# Nanobody variants against a Nocardioides ABM domain-containing protein

Target sequence: MSRVVVRYRVRPECAEENLRLVRAVFAELAEIRPDGFAYQSAVLDDGVTFVHQVDGDSTVLRELPAFQRFAWTVGERCEDPPVQSAAHVVGAYDGRTS

Starting nanobody binder, numbered sequentially like the target: EVKLVESGGGLVQPGGSLRLSCAASGSGSRMYPMGWYRQTPGKQRDLVADIRIFDYTEYGDSVKGRFTISRDNTKNTVYLQMNSLKPEDTAVYYCYGRRKSKLEYWGQGTQVTVSS

Here is the predicted structure of the unmutated complex.
């Protein structure tokens, strides 16, 4: 099983803008509720390092206007280029009750 | 020192195909976007294709549907598959990458000639 992981650090003065752009993506996803993939984004405790994980068919995600706005400019907010990796899932466990 | 090295250029007949490769090497060689521009004598370099984070791609209008860009992140290498080549595709093809908003890298260029 595989997924795509993207990790990057934005400059501190860009952190609020990056967060707003990412939150706009999840607002659109909540409205449209597309199928075929899972997606999450987290910012680390430093407030500037973001990790995105996408599992499944990301074609719909890449077509969302909010995702395009976020993704097209994210490199400009980073001091070093984002790192994109294919990741192979070696296990998963979710013990939380739905 | 970051270096971009192109390969795969050459002479091909119209309707033929070529595959260009560009390997990025050196400390800090990861770049987004990476891609290709081309230049004919007396003109500015024109975008052929690039690939960005989350696998977004952009193509110049004249090559869309005929050329495909791809990237192998484990090798820091981008590829340009050029199909259905036309004489107007004749140019020097330059690999391009940006490490930061102001730090751009260019390869030396590889000649592609489409002629009978």
């Amino acid at each position: 099983m595989s997924r795509v992981v993207v990790r990057y650090r934005v400059r501190p003065e860009c952190a609020e803008e990056n967060l707003r752009l990412v939150r706009a993506v999840f607002a659109e996803l909540a409205e449209i509720r597309p199928d075929g993939f899972a997606y999450q984004s987290a910012v680390l405790d430093d407030g500037v390092t973001f990790v995105h994980q996408v599992d499944g068919d990301s074609t719909v995600l890449r077509e969302l206007p909010a995702f395009q706005r976020f993704a097209w400019t994210v490199g400009e907010r980073c001091e070093d280029p984002p790192v994109q990796s294919a990741a192979h899932v070696v296990g998963a466990y979710d013990g939380r009750t739905s | 020192e970051v270096k971009l090295v192109e390969s795969g250029g050459g002479l091909v007949q119209p309707g033929g195909s070529l595959r260009l490769s560009c390997a990025a090497s050196g400390s800090g060689s990861r770049m987004y976007p990476m891609g290709w521009y081309r230049q004919t004598p007396g003109k500015q370099r024109d975008l052929v294709a690039d690939i960005r984070i989350f696998d977004y791609t952009e193509y110049g209008d004249s090559v869309k549907g005929r050329f495909t860009i791809s990237r192998d992140n484990t090798k820091n290498t981008v590829y340009l598959q050029m199909n259905s080549l036309k004489p107007e595709d004749t140019a020097v093809y330059y690999c391009y990458g940006r490490r930061k908003s102001k730090l751009e890298y260019w390869g030396q260029g590889t000649q592609v000639t489409v002629s009978s």

The structures here are computed, so every effect on binding is a prediction rather than a measurement.

## 1. F54Y/D55E

What's the binding outcome of F54Y/D55E in CDR2?

Prediction: A reduction. In the parent sequence, binder F54 nestles against target V6, H52, F67 and F70, while D55 hydrogen-bonds to target Q84. The variant has no reliable pose. A hydroxyl may suit this largely nonpolar patch poorly, or the longer acid may misfit.

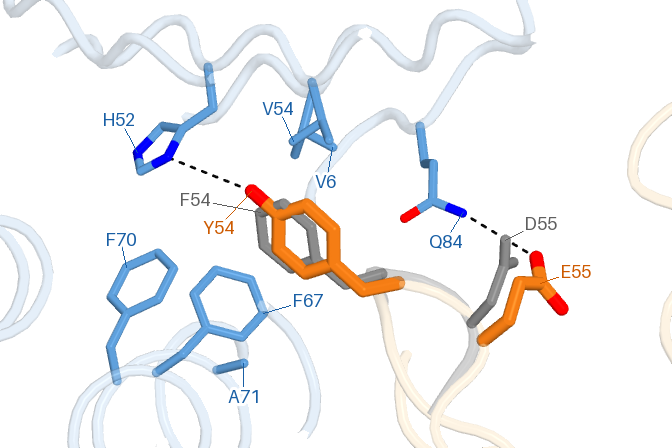
F54Y/D55E near target V6, F67, F70 and Q84, with old side chains gray, new ones orange and target residues blue. The close-ups each come from a single predicted structure, whose polar contacts are dashed; only those that persist from model to model count as bonds in the text.

## 2. S101R

Good or bad for binding: S101R in CDR3?

Prediction: Good. Serine makes no lasting contact, whereas arginine forms a salt bridge and a backbone hydrogen bond with target E79. These apparently outweigh the like charge of target R11, which it lies against. Binder K100 also takes over from R99 in pairing with target D80. S101R joins the parent sequence.

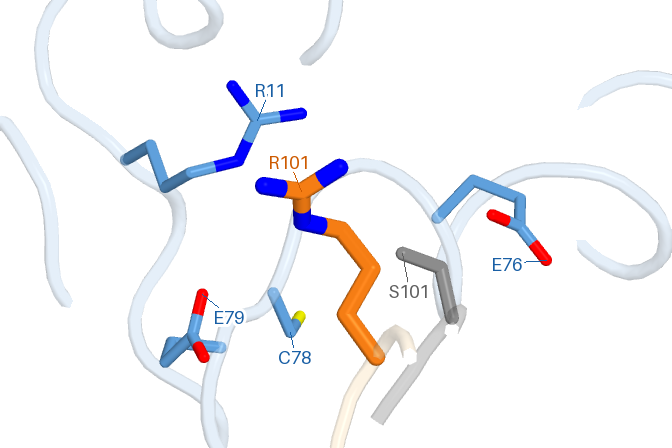
S101R near target R11, E76 and E79.

## 3. Y32F/I53K

Would Y32F/I53K, in CDR1 and CDR2, bind better or worse than the parent sequence?

Prediction: Much worse. Binder Y32 rests on target P81 and P82, and I53 on target V6, F70, A71, V74 and P82. The variant cannot be placed reliably. Burying lysine's charge among these nonpolar residues is a plausible cause, though the lost tyrosine hydroxyl may also matter.

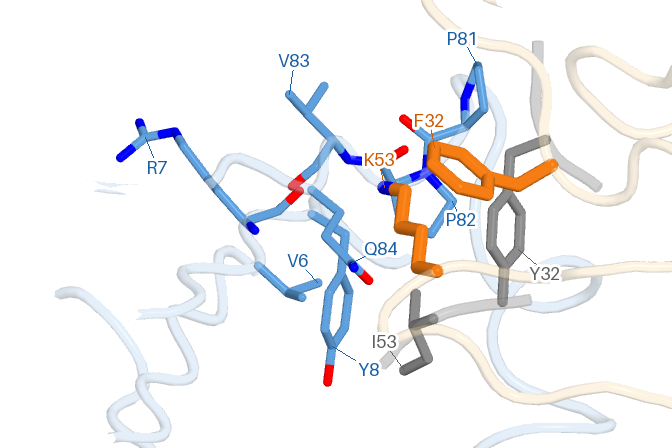
Y32F/I53K overlaid on the parent pose, near target V6, P81 and P82.

## 4. E58Y

What's the binding outcome of E58Y in CDR2?

Prediction: A reduction. Glutamate lies against target W72, but tyrosine finds no stable contact in this background. Binder R101 also loses its backbone hydrogen bond to target E79, suggesting a shifted pose.

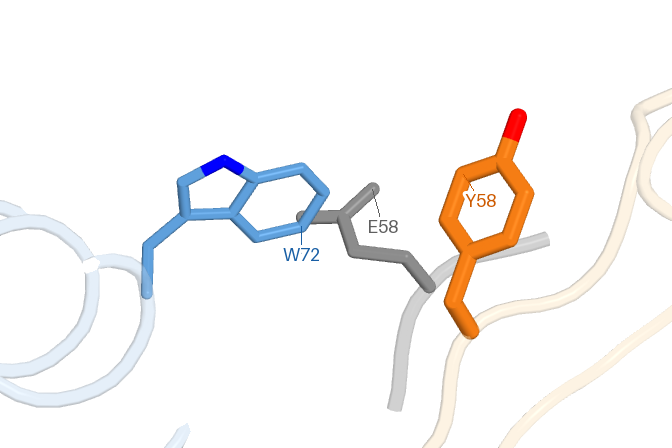
E58Y near target W72.

## 5. R52E/Y56F/K100Y

Good or bad for binding: R52E/Y56F/K100Y, across CDR2 and CDR3?

Prediction: Bad. Binder R52 lies along target W72 and hydrogen-bonds to its backbone, while glutamate only grazes it. Y100 touches target E79, D80 and P81 but cannot replace lysine's salt bridge to D80. F56 keeps tyrosine's contacts, making the other mutations likelier culprits.

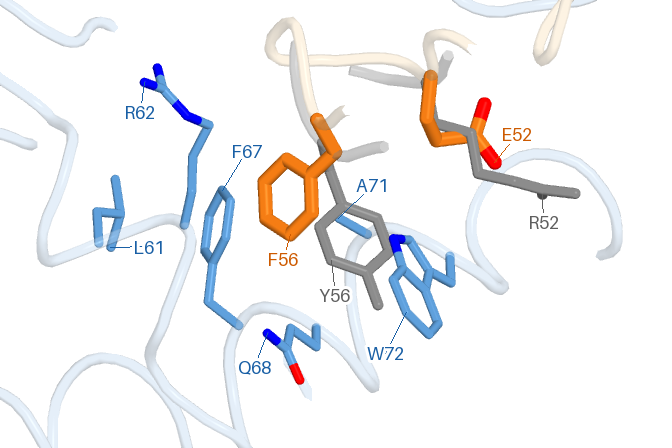
R52E and Y56F near target F67, A71 and W72.

## 6. I53L/F54W/Y56R

Would the CDR2 variant I53L/F54W/Y56R bind better or worse than the parent sequence?

Prediction: Worse. L53 loses isoleucine's contacts with target F70, A71 and V74, and R56 loses tyrosine's contact with target Q68. W54 stays in the nonpolar patch, but CDR3's salt bridge to target D80 disappears. A poorer fit along the target helix may contribute.

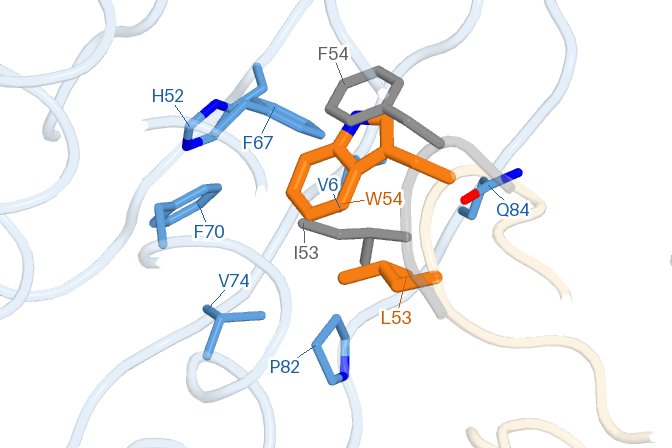
I53L and F54W near target V6, F67, F70 and V74.

## 7. D50N/Y56F

What's the binding outcome of D50N/Y56F in CDR2?

Prediction: No meaningful shift. Binder D50 only brushes target W72, so asparagine has little to lose. F56 retains contact with target Q68, A71 and W72 and adds R62 and F67, suggesting that the ring matters more than the hydroxyl. The parent sequence stays.

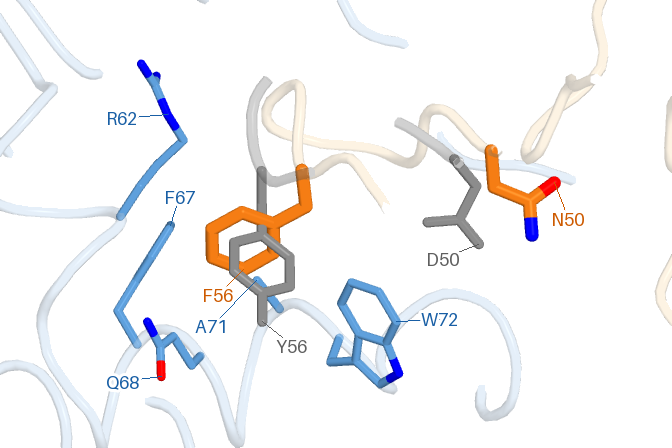
D50N/Y56F with target R62, F67, Q68, A71 and W72.

## 8. F54H/R98N/R101Y

Good or bad for binding: F54H/R98N/R101Y, across CDR2 and CDR3?

Prediction: Very bad. No dependable pose emerges. Histidine makes the ring facing target V6 and F67 more polar, while the other mutations remove the charges paired with target E76 and E79. Their individual effects cannot be separated.

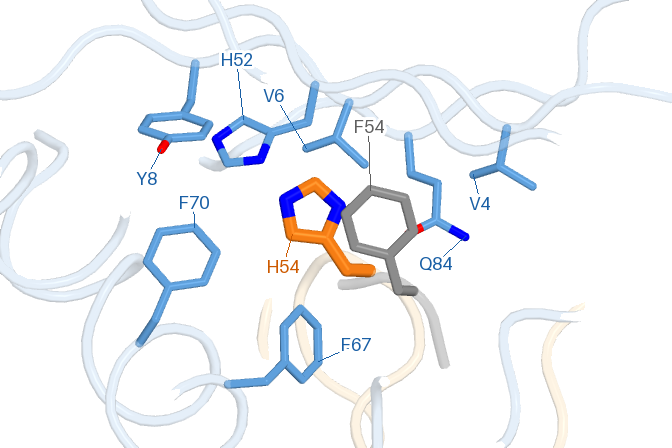
F54H overlaid on the parent pose, near target V6, H52 and F67.

## 9. D55V

Would the CDR2 variant D55V bind better or worse than the parent sequence?

Prediction: Much worse. Aspartate only skims target R62 and Q84, yet the valine variant has no reliable pose. Those light contacts do not explain so large a loss. Aspartate may support the loop's shape or complement the nearby positive charge.

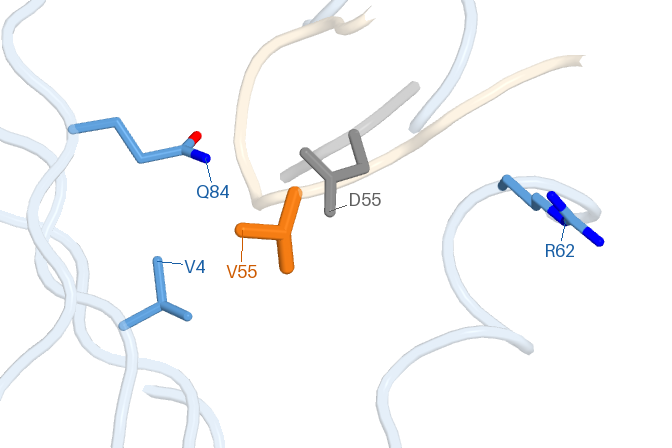
D55V near target V4, R62 and Q84.

## 10. S29T/M31T

What's the binding outcome of S29T/M31T in CDR1?

Prediction: An improvement. Neither original residue makes lasting contact. T31 now rests on target P81, and T29 brushes target V83. Binder R30 and Y32 gain backbone hydrogen bonds to target Q84 and P82, respectively. The β-branched threonines may help align CDR1 with this strand edge. Both are carried forward.

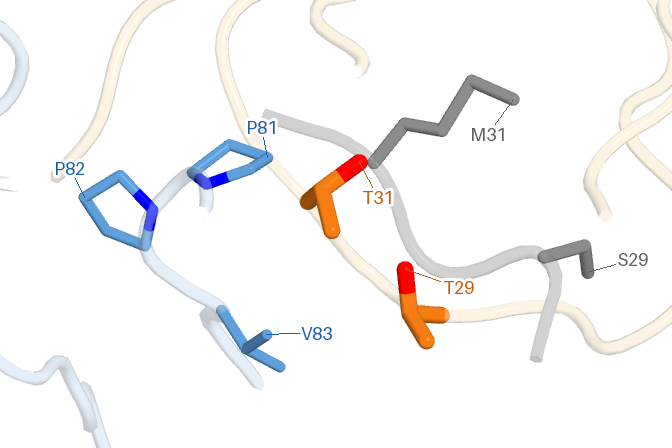
S29T/M31T near target P81, P82 and V83, with the old binder overlaid on the new pose.

## 11. Y32M

Good or bad for binding: Y32M in CDR1?

Prediction: Very bad. Tyrosine lies against target Q84 while its backbone bonds to target P82. With methionine, no convincing pose remains. The rigid ring may brace the backbone pairing in a way a flexible chain cannot.

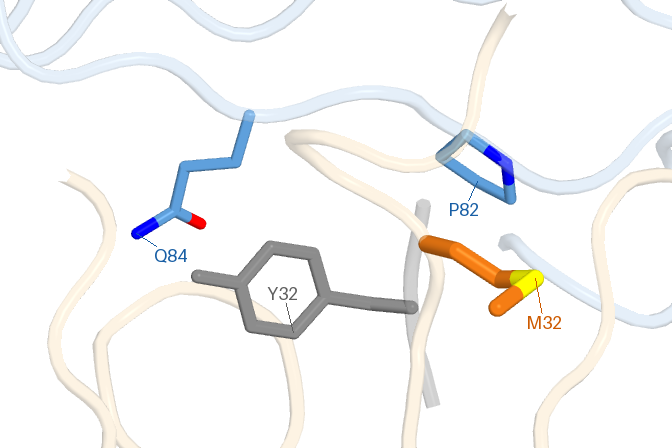
Y32M overlaid on the parent pose, near target P82 and Q84.

## 12. R30K/Y56E

Would R30K/Y56E, in CDR1 and CDR2, bind better or worse than the parent sequence?

Prediction: Much worse, with no reliable pose. Binder R30 bonds to target Q84 through its backbone, which lysine could also do. Y56E seems more disruptive, putting an acid in place of a ring that covers target R62, F67, Q68 and A71.

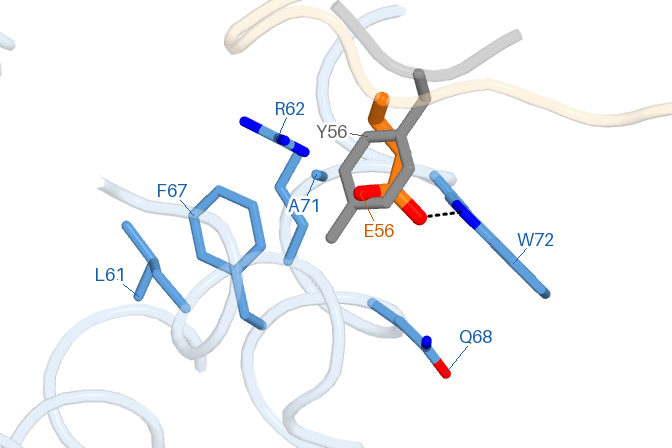
Y56E near target R62, F67, Q68 and A71.

## 13. T31I/R52Q/R101K

What's the binding outcome of T31I/R52Q/R101K, spanning all three CDRs?

Prediction: A large reduction. The parent residues contact target P81, W72 and E79, respectively, and the variant cannot be placed with confidence. Isoleucine adds bulk, glutamine shortens the reach, and lysine keeps the charge without arginine's flat guanidinium group. Any could contribute.

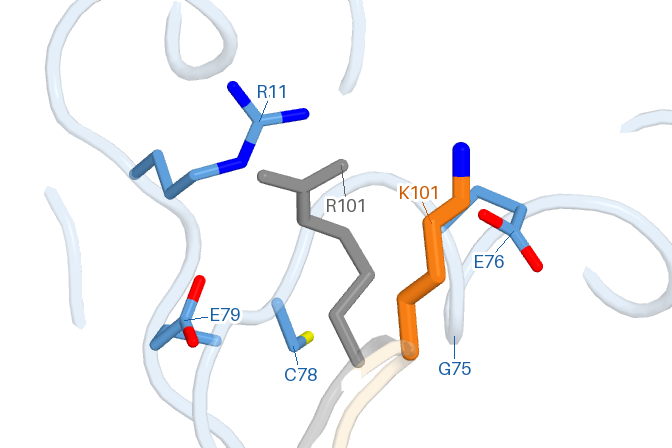
R101K overlaid on the parent pose, near target R11, E76 and E79.

## 14. F54W

Good or bad for binding: F54W in CDR2?

Prediction: Neither good nor bad. Tryptophan keeps phenylalanine's contacts and adds target V54, but CDR1 loses its backbone bonds to target P82 and Q84. Gain and loss may cancel. The parent sequence is retained.

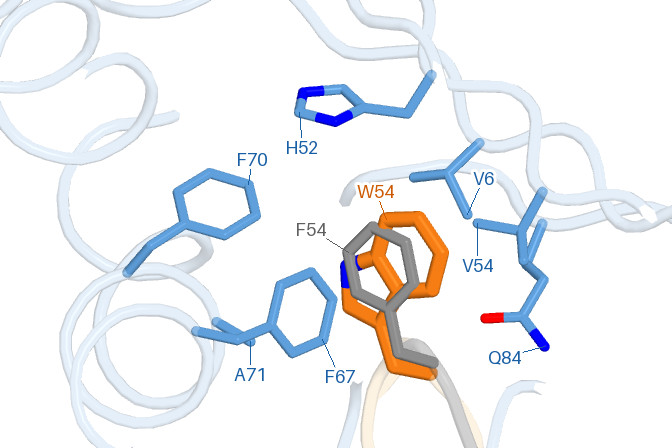
F54W near target V6, V54, F67 and F70.

## 15. T31V/Y56D

Would T31V/Y56D, in CDR1 and CDR2, bind better or worse than the parent sequence?

Prediction: Much worse. D56 reaches only target A71, giving up tyrosine's contacts with target R62, F67 and Q68. V31 only grazes target P81, and CDR1's backbone pairing disappears. Both loops seem to fit less closely.

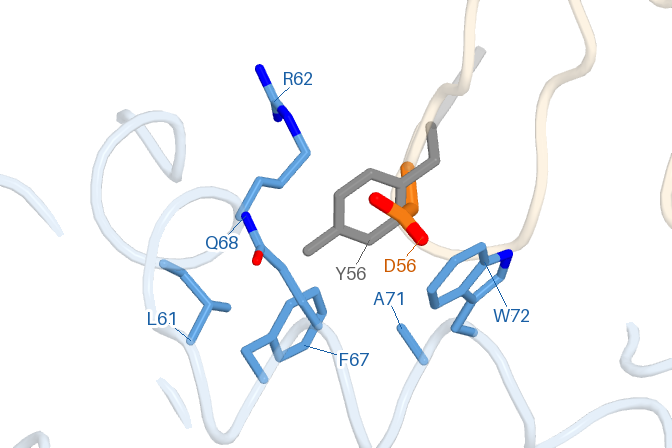
Y56D near target R62, F67, Q68 and A71.

## 16. R52M/D55R/K100P

What's the binding outcome of R52M/D55R/K100P, across CDR2 and CDR3?

Prediction: A large reduction, leaving no dependable pose. In the parent sequence, R52 rests on target W72, D55 hydrogen-bonds to target Q84, and K100 pairs with target D80. Reversing the charge near target R62 could hurt, as could proline, which removes a charge and constrains CDR3.

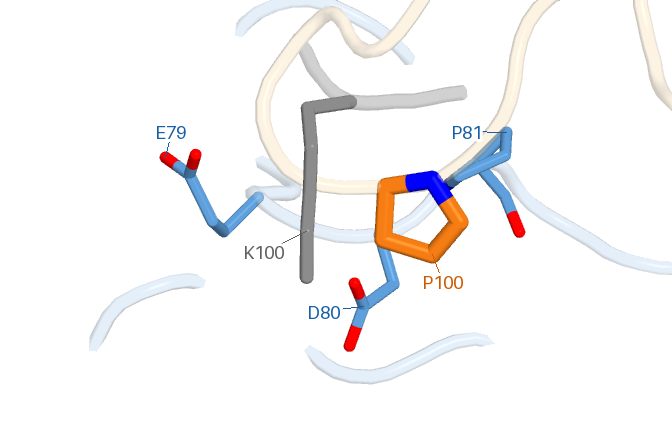
K100P overlaid on the parent pose, near target E79, D80 and P81.

## 17. G28I/F54L/E58Y

Good or bad for binding: G28I/F54L/E58Y, across CDR1 and CDR2?

Prediction: Good. L54 keeps contact with target V6 and F67 and trades target H52, F70 and A71 for Y39 and V54. Binder I53 gains target F70 and V74, while Y58 settles against target W72. Position 28 makes no lasting contact before or after. Since E58Y alone fares worse in an earlier parent, its fit probably depends on the other residues. All three mutations are kept.

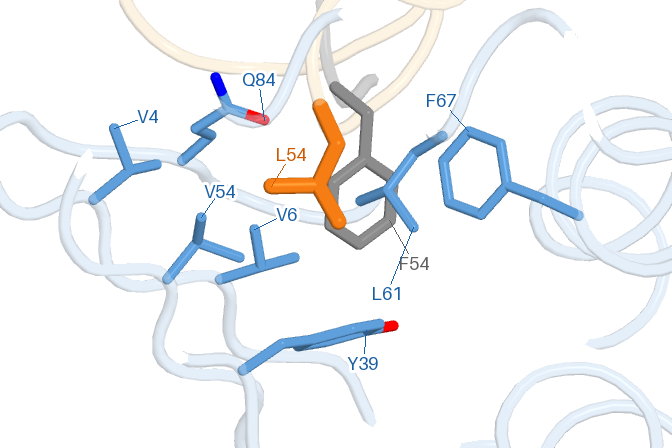
F54L near target V6, Y39, V54 and F67.

## 18. R30N/P33A/R99Y

Would R30N/P33A/R99Y, in CDR1 and CDR3, bind better or worse than the parent sequence?

Prediction: Much worse. N30 loses the backbone bond to target Q84, and binder Y32 leaves target P82 and Q84 for G75 and E76. Position 99 only brushes target P81 either way. Position 33 has no stable contact, but losing proline's rigidity may help displace CDR1.

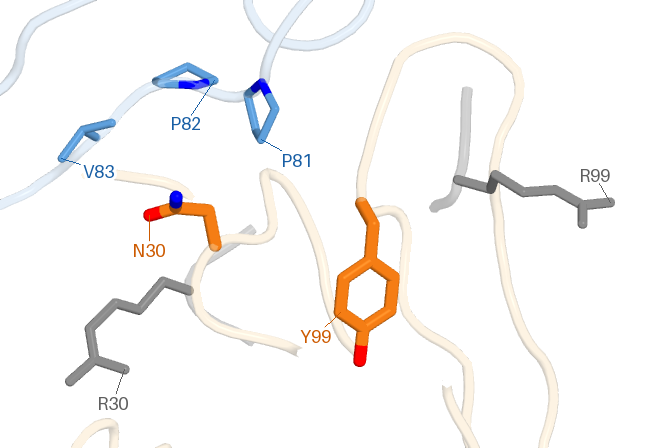
R30N and R99Y near target P81, P82 and V83, with the old binder overlaid on the new pose.

## 19. R98Q

What's the binding outcome of R98Q in CDR3?

Prediction: An improvement. Glutamine keeps arginine's contact with target P81 but gives up the salt bridge to target E76. The contacts do not explain the gain, though less positive charge near binder K100 and R101 might help. R98Q is kept.

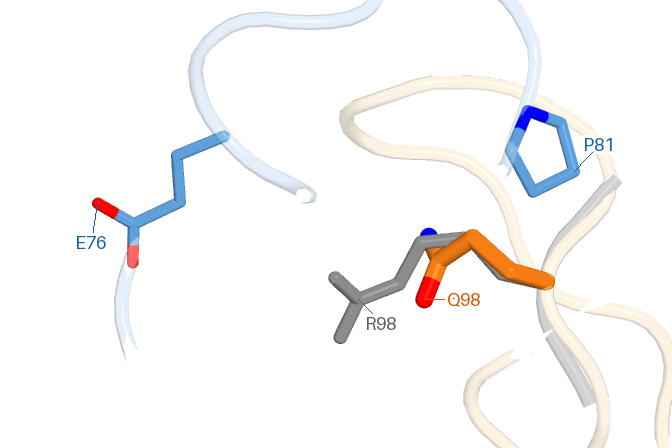
R98Q near target E76 and P81.

## What the target wants from a binder

The best design carries G28I/S29T/M31T/F54L/E58Y/R98Q/S101R. It has a confidently modeled interface and is predicted to bind far better than the start.

Final sequence: EVKLVESGGGLVQPGGSLRLSCAASGSITRTYPMGWYRQTPGKQRDLVADIRILDYTYYGDSVKGRFTISRDNTKNTVYLQMNSLKPEDTAVYYCYGQRKRKLEYWGQGTQVTVSS

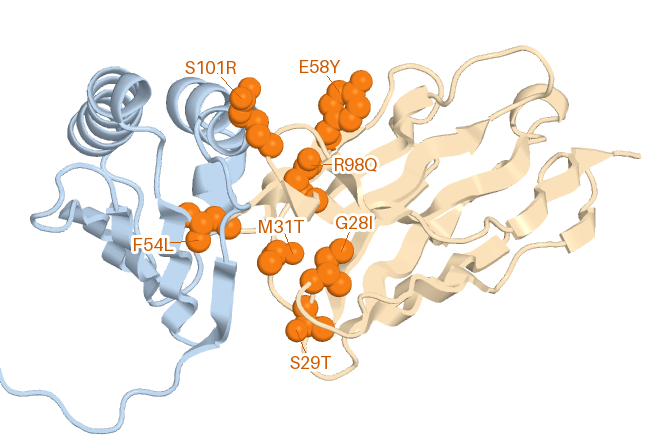
The final complex, with the target pale blue, the binder pale orange and the mutated side chains as orange spheres.

In CDR2, the predictions favor nonpolar side chains facing target V6, F67 and F70: isoleucine at binder position 53 and leucine at 54, where phenylalanine and tryptophan also fit. They favor an aromatic ring at 56 along the target helix and arginine at 52 against target W72. Aspartate is preferred at 55, where it finally forms a salt bridge with target R62. Tyrosine at 58 depends on context.

In CDR1, they favor backbone pairing with target P82 and Q84, seen with threonines at binder positions 29 and 31 and tyrosine at 32. In CDR3, they favor lysine at 100 and arginine at 101, facing target D80 and E79, with neutral glutamine at 98.

The predictions argue against replacing binder Y32 or D55 and against mutations that unsettle CDR1's backbone pairing. Variants with a charge at 53 or 56, or a more polar ring at 54, also fare poorly, although each carries other mutations that may share the blame.